A tryptophan lies among the strands of a PilZ domain-containing protein from Sphingomonas, in a largely hydrophobic patch bordered by arginines. This patch is the site for a designed nanobody of 116 residues.

Target sequence: MDGFSGDAKGAPNSSPSDQRAHERNPALLMAMLQLEDDDEGPQQVRIRNLSERGLMAEPGYPVSVGTVAVLDLPGVGAVQGKVAWSAEGRIGIALDDSIDPAAVQAAGDS

Starting nanobody: QVQLQESGGGLVQAGGSLRLSCVASGRTISNDFMVWFRQAPGKERKFVAAILSGVTDYAESVKGRFTISRDNAKNTVHLQMNSLKPEDTAVYYCHSVDVEDLEQYWGKGTQVTVSS

The two are predicted to dock like this:
Amino acid sequence: MDGFSGDAKGAPNSSPSDQRAHERNPALLMAMLQLEDDDEGPQQVRIRNLSERGLMAEPGYPVSVGTVAVLDLPGVGAVQGKVAWSAEGRIGIALDDSIDPAAVQAAGDS
Amino acid sequence: QVQLQESGGGLVQAGGSLRLSCVASGRTISNDFMVWFRQAPGKERKFVAAILSGVTDYAESVKGRFTISRDNAKNTVHLQMNSLKPEDTAVYYCHSVDVEDLEQYWGKGTQVTVSS
């Protein structure tokens, strides 16, 4: 049961009856991001969206596909993934392990 | 032989709508990061919309007008484009990234032309 969104999700995706409750859209969520090939320390970035298996973040500069990313997500702690795409200061990160998106928003730490 | 084939582009008047489709063959895209990009003549390829596991994001210039969705049964991603503007004129590209090995696939693009 989705505790976050309504059960009658519109067809914003191709399977609206897919009842997996994996989506959170925190407009103001910030997280610390560390990129494997970057010798700068962790930097604070905006998290635009997150799900069980991935997230979209806005570091503000291009990042190579395949770069290992570690994020410190409020309420969950460190998570690791790989940059799957990068465009216009945004990146999509495919997470190595699934997370509970509700735990991130519930912590509220930014 | 993995192929992404876009369709649904064409000429439309400002304010109109188009629905783009990207059909994949040679692999199942249900677990991929799927991204639409567009490229106007003489410009860099720009992000339009992305979807992974039902989670979506949009460029600010299209938010509220465009909707990305996925039909896993048809191995297809769609981009519904409403309230089209001349600045939406571009070749639209479907892009897929396998989240396990990060292999990337690109479609050949479909032209969208919005006349004023």
């Amino acid at each position: 049961m989705d505790g976050f969104s309504g059960d009658a999700k519109g067809a914003p995706n191709s399977s609206p009856s897919d009842q997996r409750a994996h989506e959170r859209n925190p407009a103001l969520l910030m997280a610390m991001l560390q990129l494997e090939d970057d010798d700068e320390g962790p930097q604070q970035v905006r998290i635009r969206n997150l799900s069980e298996r991935g997230l979209m973040a806005e570091p503000g500069y291009p990042v190579s596909v395949g770069t290992v990313a570690v994020l410190d997500l409020p309420g969950v702690g460190a998570v690791q993934g790989k940059v799957a795409w990068s465009a216009e200061g945004r990146i999509g990160i495919a997470l190595d392990d699934s997370i509970d998106p509700a735990a991130v928003q519930a912590a509220g730490d930014s | 032989q993995v192929q992404l084939q876009e369709s649904g582009g064409g000429l439309v008047q400002a304010g109109g709508s188009l629905r783009l489709s990207c059909v994949a063959s040679g692999r199942t895209i249900s677990n991929d990061f799927m991204v639409w990009f567009r490229q106007a003549p003489g410009k860099e390829r720009k992000f339009v919309a992305a979807i992974l596991s039902g989670v979506t994001d949009y460029a600010e210039s299209v938010k509220g007008r465009f909707t990305i969705s996925r039909d896993n049964a048809k191995n297809t991603v769609h981009l519904q484009m409403n309230s089209l503007k001349p600045e939406d004129t571009a070749v639209y590209y479907c892009h897929s990234v396998d989240v396990e090995d990060l292999e990337q696939y690109w479609g050949k693009g479909t032209q969208v032309t919005v006349s004023s």

All structures and outcomes here are computed, and none has been confirmed by experiment. Numbering runs sequentially along each chain and follows no antibody scheme.

At the start, the nanobody's F33, V35, F47 and A50 gather around the tryptophan, W85. CDR2 runs alongside target residues R48 to S51, and CDR3 rests on V65, K82, A84 and A94. Each variant is made from, and compared with, the best design so far, called the baseline.

F33Q replaces a CDR1 phenylalanine that lies against the target's M56, A84, W85, G92 and I93. The mutation makes predicted binding much weaker. The variant cannot be placed on the target with confidence, so its contacts are unknown, but a polar amide is probably a poor substitute for a ring on this hydrophobic surface.

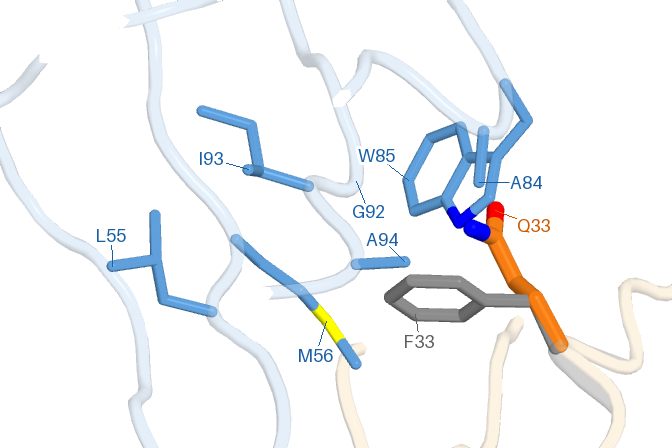
F33Q laid onto the earlier pose, with the old side chain gray, the new one orange and target residues, including M56 and W85, blue. These views use one predicted model apiece and draw its polar contacts as dashes; the discussion ignores those that don't recur across predictions.

S53D changes a CDR2 serine that only grazes the target's S51 and R53. This variant is predicted to bind far more avidly and becomes the baseline. The aspartate hydrogen-bonds to S51 and forms a salt bridge with R53, while the binder's N31 gains a backbone hydrogen bond to R53. The carboxylate seems to secure a loop that serine hardly engages.

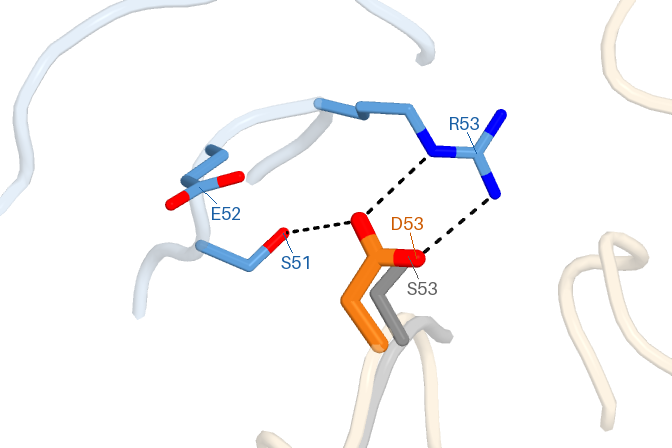
S53D beside target residues S51, E52 and R53.

N31D alters the CDR1 asparagine that now makes that backbone bond to the target's R53. Predicted affinity is essentially flat, and N31 stays. The aspartate keeps the bond and adds packing and a salt bridge with R53, while the binder's E60 loses its bridge to the target's R48. An additional ion pair here apparently brings little net benefit.

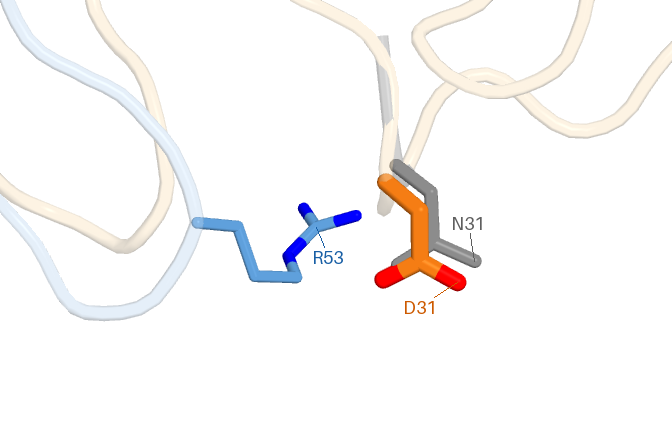
N31D beside target residue R53.

L52Q puts an amide in place of a CDR2 leucine resting on the target's R53 and G54. Modelled binding drops sharply. The glutamine hydrogen-bonds to the target's S51, but the binder's D53 loses its bonds to S51 and R53, and N31 loses its backbone bond too. The new polar group may compete with D53 for the loop.

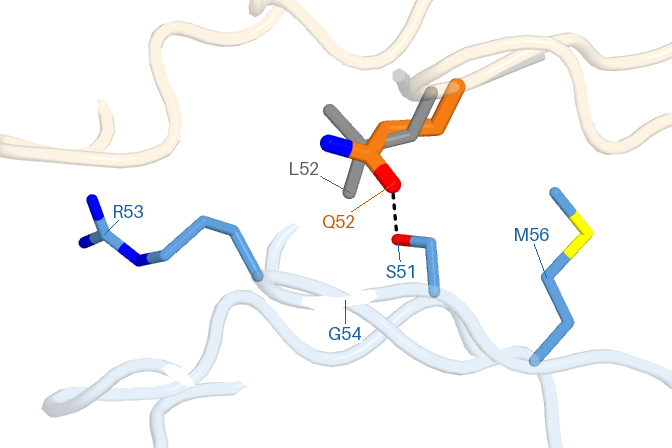
L52Q with target residues S51, R53, G54 and M56.

L102S shortens a CDR3 leucine that leans on the target's K82 and A84. The predicted effect is a large reduction in target engagement. Serine makes only glancing contact with V65, G66 and K82, which suggests that this position needs enough nonpolar bulk to reach the strand surface.

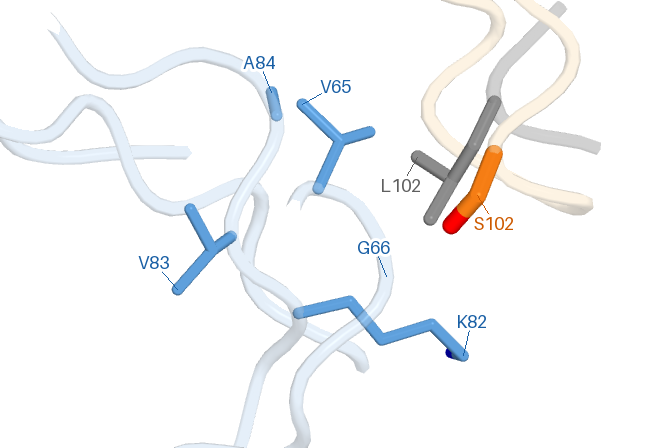
L102S with target residues V65, G66, K82 and A84.

L52F sets an aromatic ring where the binder's leucine meets the target's R53 and G54. It makes no real difference to predicted binding, so leucine remains. Phenylalanine touches the same residues, and the binder's F33 gains packing as N31 loses its backbone bond. The position seems to tolerate a larger group that is still hydrophobic.

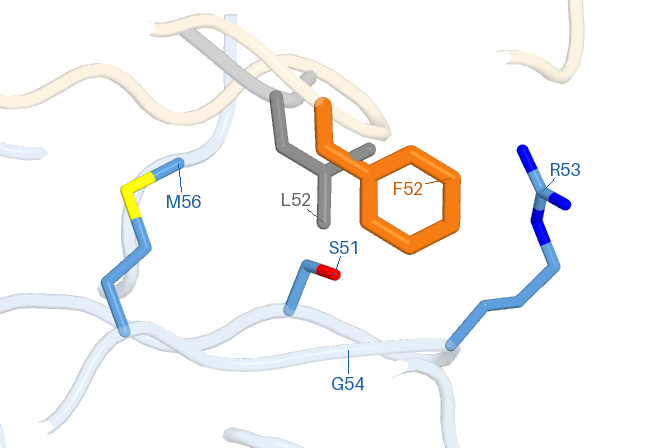
L52F with target residues S51, R53, G54 and M56.

N31F swaps the asparagine bonded to the target's R53 for phenylalanine. The variant is expected to bind about as well as the baseline and is set aside. The backbone hydrogen bond survives and the ring lies against R53, consistent with a contact that depends little on the side chain.

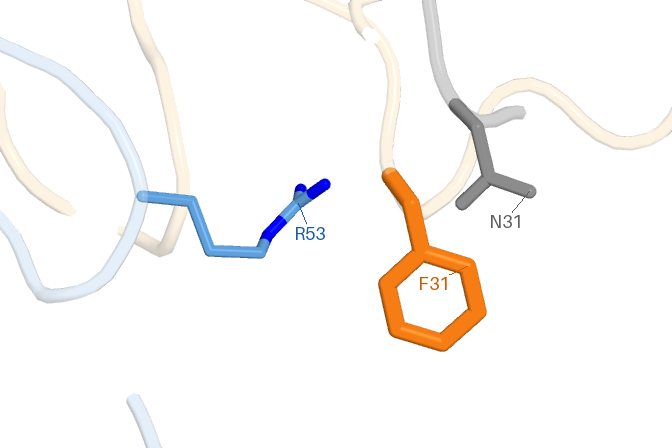
N31F next to target residue R53.

D57L removes the charge from a CDR2 aspartate that touches the target's M56 and forms salt bridges with R48 and R90. Predicted affinity is down. The nanobody adopts a different pose, with the leucine against the target's Q34, L35, E36, V68 and V70. The lost salt bridges probably help to locate the binder at its original site.

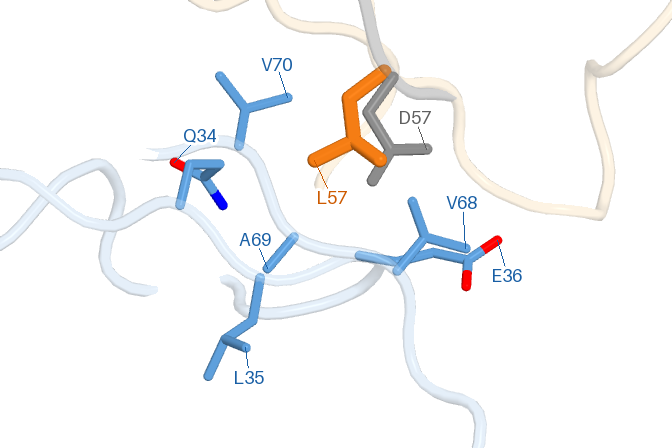
D57L with the old binder laid onto the new pose, near target residues Q34, L35, E36 and V70.

L52I exchanges the leucine on the target's R53 and G54 for its isomer. Computed binding goes up, and the mutation joins S53D in the baseline. Isoleucine touches the same residues, and the binder's E60 loses its salt bridge to R48, so the contacts do not explain the gain. Branching nearer the backbone may steady CDR2.

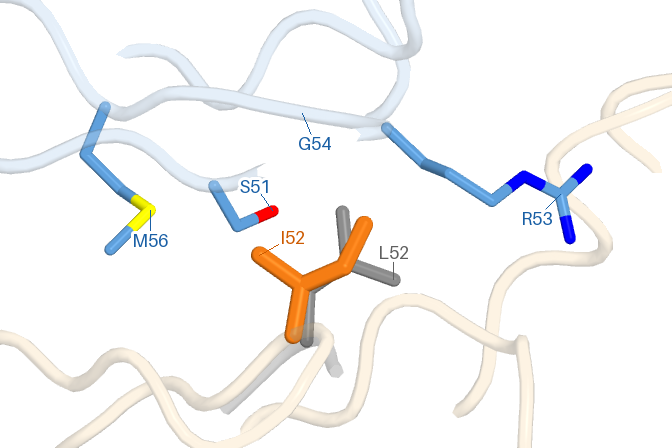
L52I with target residues S51, R53, G54 and M56.

V99W enlarges a CDR3 valine that sits on the target's A94. Predicted engagement is greatly reduced relative to the baseline. Tryptophan keeps that contact, reaches the target's R53 and hydrogen-bonds to its backbone, but the binder's I52 loses touch with G54. Despite its added contacts, the indole may crowd the region where CDR2 fits.

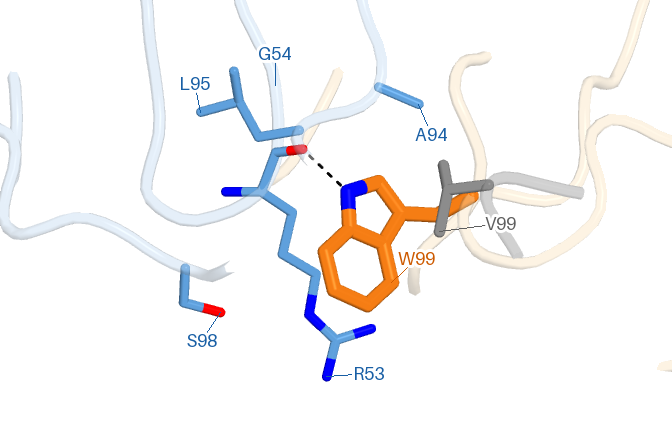
V99W with target residues R53, G54 and A94.

V55A trims a CDR2 valine lying along the target's N49, L50 and S51. This makes predicted binding stronger, and it is carried forward with L52I and S53D. Alanine keeps the same neighbours, while the binder's I52 gains a backbone hydrogen bond to S51 and Q104 leaves the target's V65. The smaller side chain plausibly lets CDR2 settle closer.

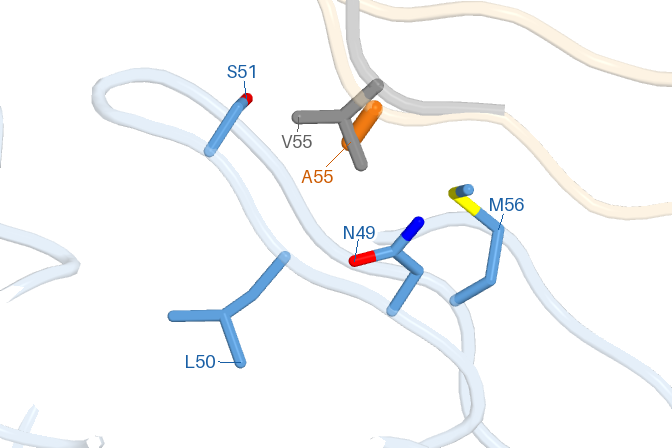
V55A along target residues N49, L50 and S51.

V35I adds a carbon to a CDR1 valine in contact with the target's W85. The variant is predicted to bind about as avidly as the baseline, which keeps valine. Isoleucine also rests on W85, suggesting that there is room for the extra carbon but little for it to gain.

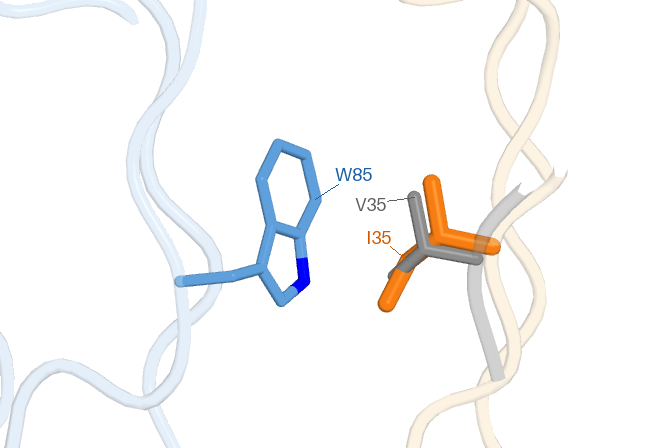
V35I against target residue W85.

D57I places a branched hydrocarbon where the binder's aspartate pairs with the target's R48 and R90. Predicted affinity falls steeply. As with leucine, the pose changes, taking the side chain to the target's Q34 to E36 and V68 to V70. A hydrophobic residue appears unable to hold the position between the arginines.

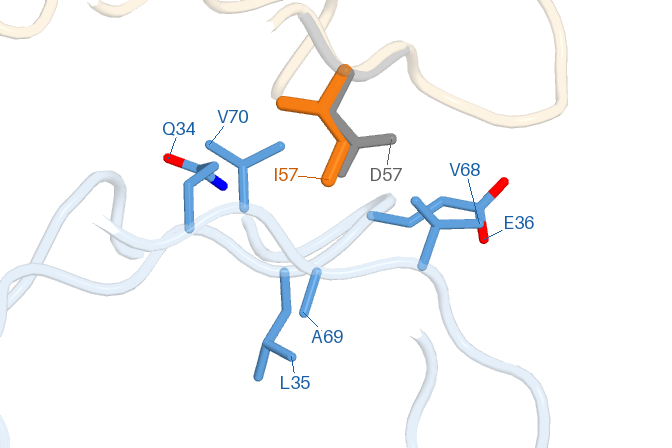
D57I with the old binder laid onto the new pose, near target residues Q34 to E36 and V68 to V70.

D53E lengthens the aspartate that hydrogen-bonds to the target's S51 and the backbone of E52 and R53, and forms a salt bridge with R53. Modelled binding stays put, and aspartate is retained. Glutamate preserves the hydrogen bonds but lacks the salt bridge and approaches the like charge of E52. The hydrogen bonds may therefore matter more than the ion pair.

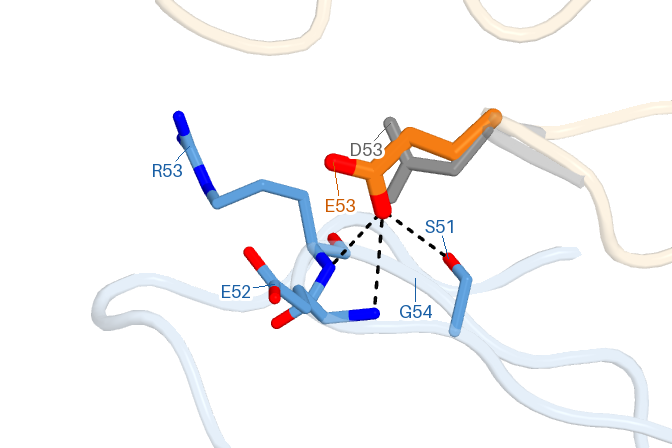
D53E beside target residues S51, E52 and R53.

D57G deletes the side chain that touches the target's M56 and bridges R48 and R90. The computed effect on engagement is a large loss. Glycine merely brushes N49 and M56, and the binder's F47 loses its backbone bond to the target's E88. The binder's E60 pairs with R48, but this does not appear to replace the missing carboxylate.

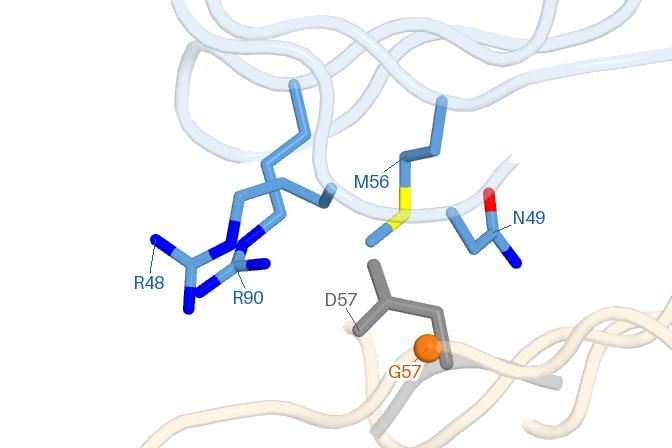
D57G with target residues R48, N49, M56 and R90.

D57Q substitutes a neutral amide for the same aspartate between the target's R48 and R90. It makes predicted binding far weaker. Glutamine keeps only the contact with M56, and the binder's D53 also loses its salt bridge to the target's R53. Polarity alone seems insufficient, pointing to negative charge as the requirement.

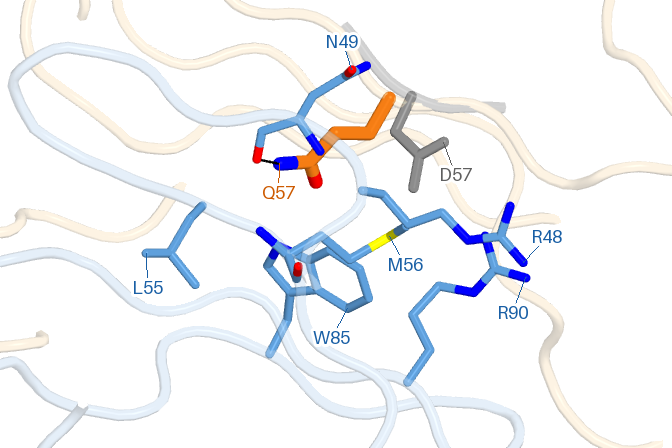
D57Q with target residues R48, M56, W85 and R90.

F33T puts threonine in place of the ring that covers the target's M56, W85, G92 and I93. The variant is expected to bind much less avidly than the baseline. Threonine reaches only A84 and W85, the pose shifts, and framework residues F37 and K46 part from the target's A87 and E88. Together with F33Q, this suggests that a large hydrophobic group here seats the nanobody.

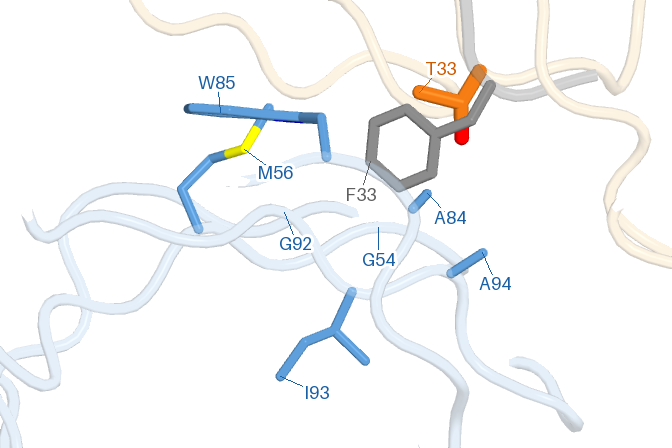
F33T with target residues M56, A84, W85, G92 and I93.

N31R introduces a positive charge where the binder's asparagine touches and hydrogen-bonds to the target's R53. Predicted affinity is about level, leaving the baseline unchanged. The new arginine packs against R53 and makes a backbone hydrogen bond despite their like charges. With acidic, aromatic and basic residues all tolerated, this position appears permissive.

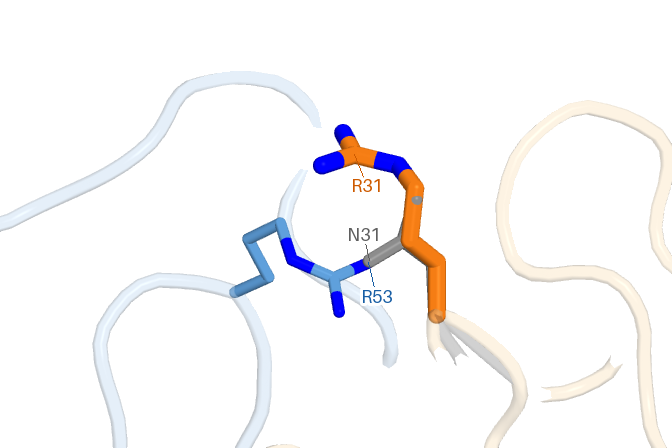
N31R with the old binder laid onto the new pose, beside target residue R53.

Y58G strips the ring from a CDR2 tyrosine that makes a backbone hydrogen bond to the target's R90. Computed binding holds roughly steady, and tyrosine stays. The pose shifts and the binder's D57 loses its packing against R90, but glycine keeps the hydrogen bond. The main chain is probably what counts here.

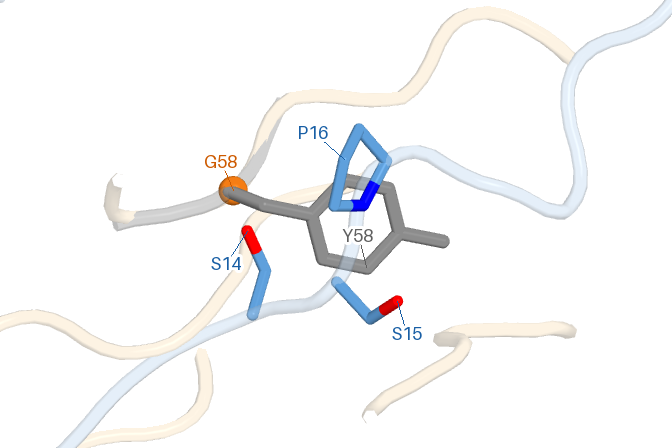
Y58G with the old binder laid onto the new pose, near target residues S14, S15 and P16.

The best design overall is L52I/S53D/V55A, which has a confidently modelled interface and is predicted to bind far better than the starting nanobody.

Final sequence: QVQLQESGGGLVQAGGSLRLSCVASGRTISNDFMVWFRQAPGKERKFVAAIIDGATDYAESVKGRFTISRDNAKNTVHLQMNSLKPEDTAVYYCHSVDVEDLEQYWGKGTQVTVSS

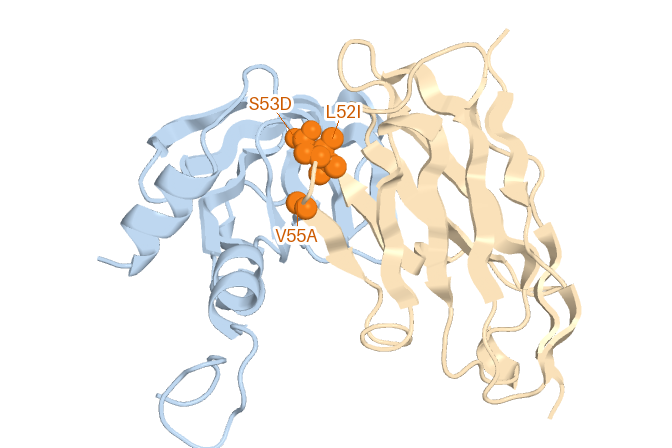
The whole final complex, with the target pale blue, the binder pale orange and the L52I/S53D/V55A side chains as orange spheres.

Against this target, the predictions favor a hydrophobic centre flanked by well-placed carboxylates. The binder's F33 covers the patch around the target's M56 and W85, and L102 supplies nonpolar bulk against K82 and A84. Aspartate at binder position 57 pairs with the target's R48 and R90, while aspartate or glutamate at 53 hydrogen-bonds to the loop from S51 to R53. Close by, CDR2 does best with a hydrophobic residue at 52, preferably isoleucine, and a small alanine at 55.

The changes to avoid are loss of the charge at 57, polar replacements at 33, 52 or 102, and a residue as bulky as tryptophan at 99. Positions 31, 35 and 58 accept the substitutions tried without predicted gain. An added contact is no assurance of better predicted binding, particularly when it disturbs the fit of CDR2.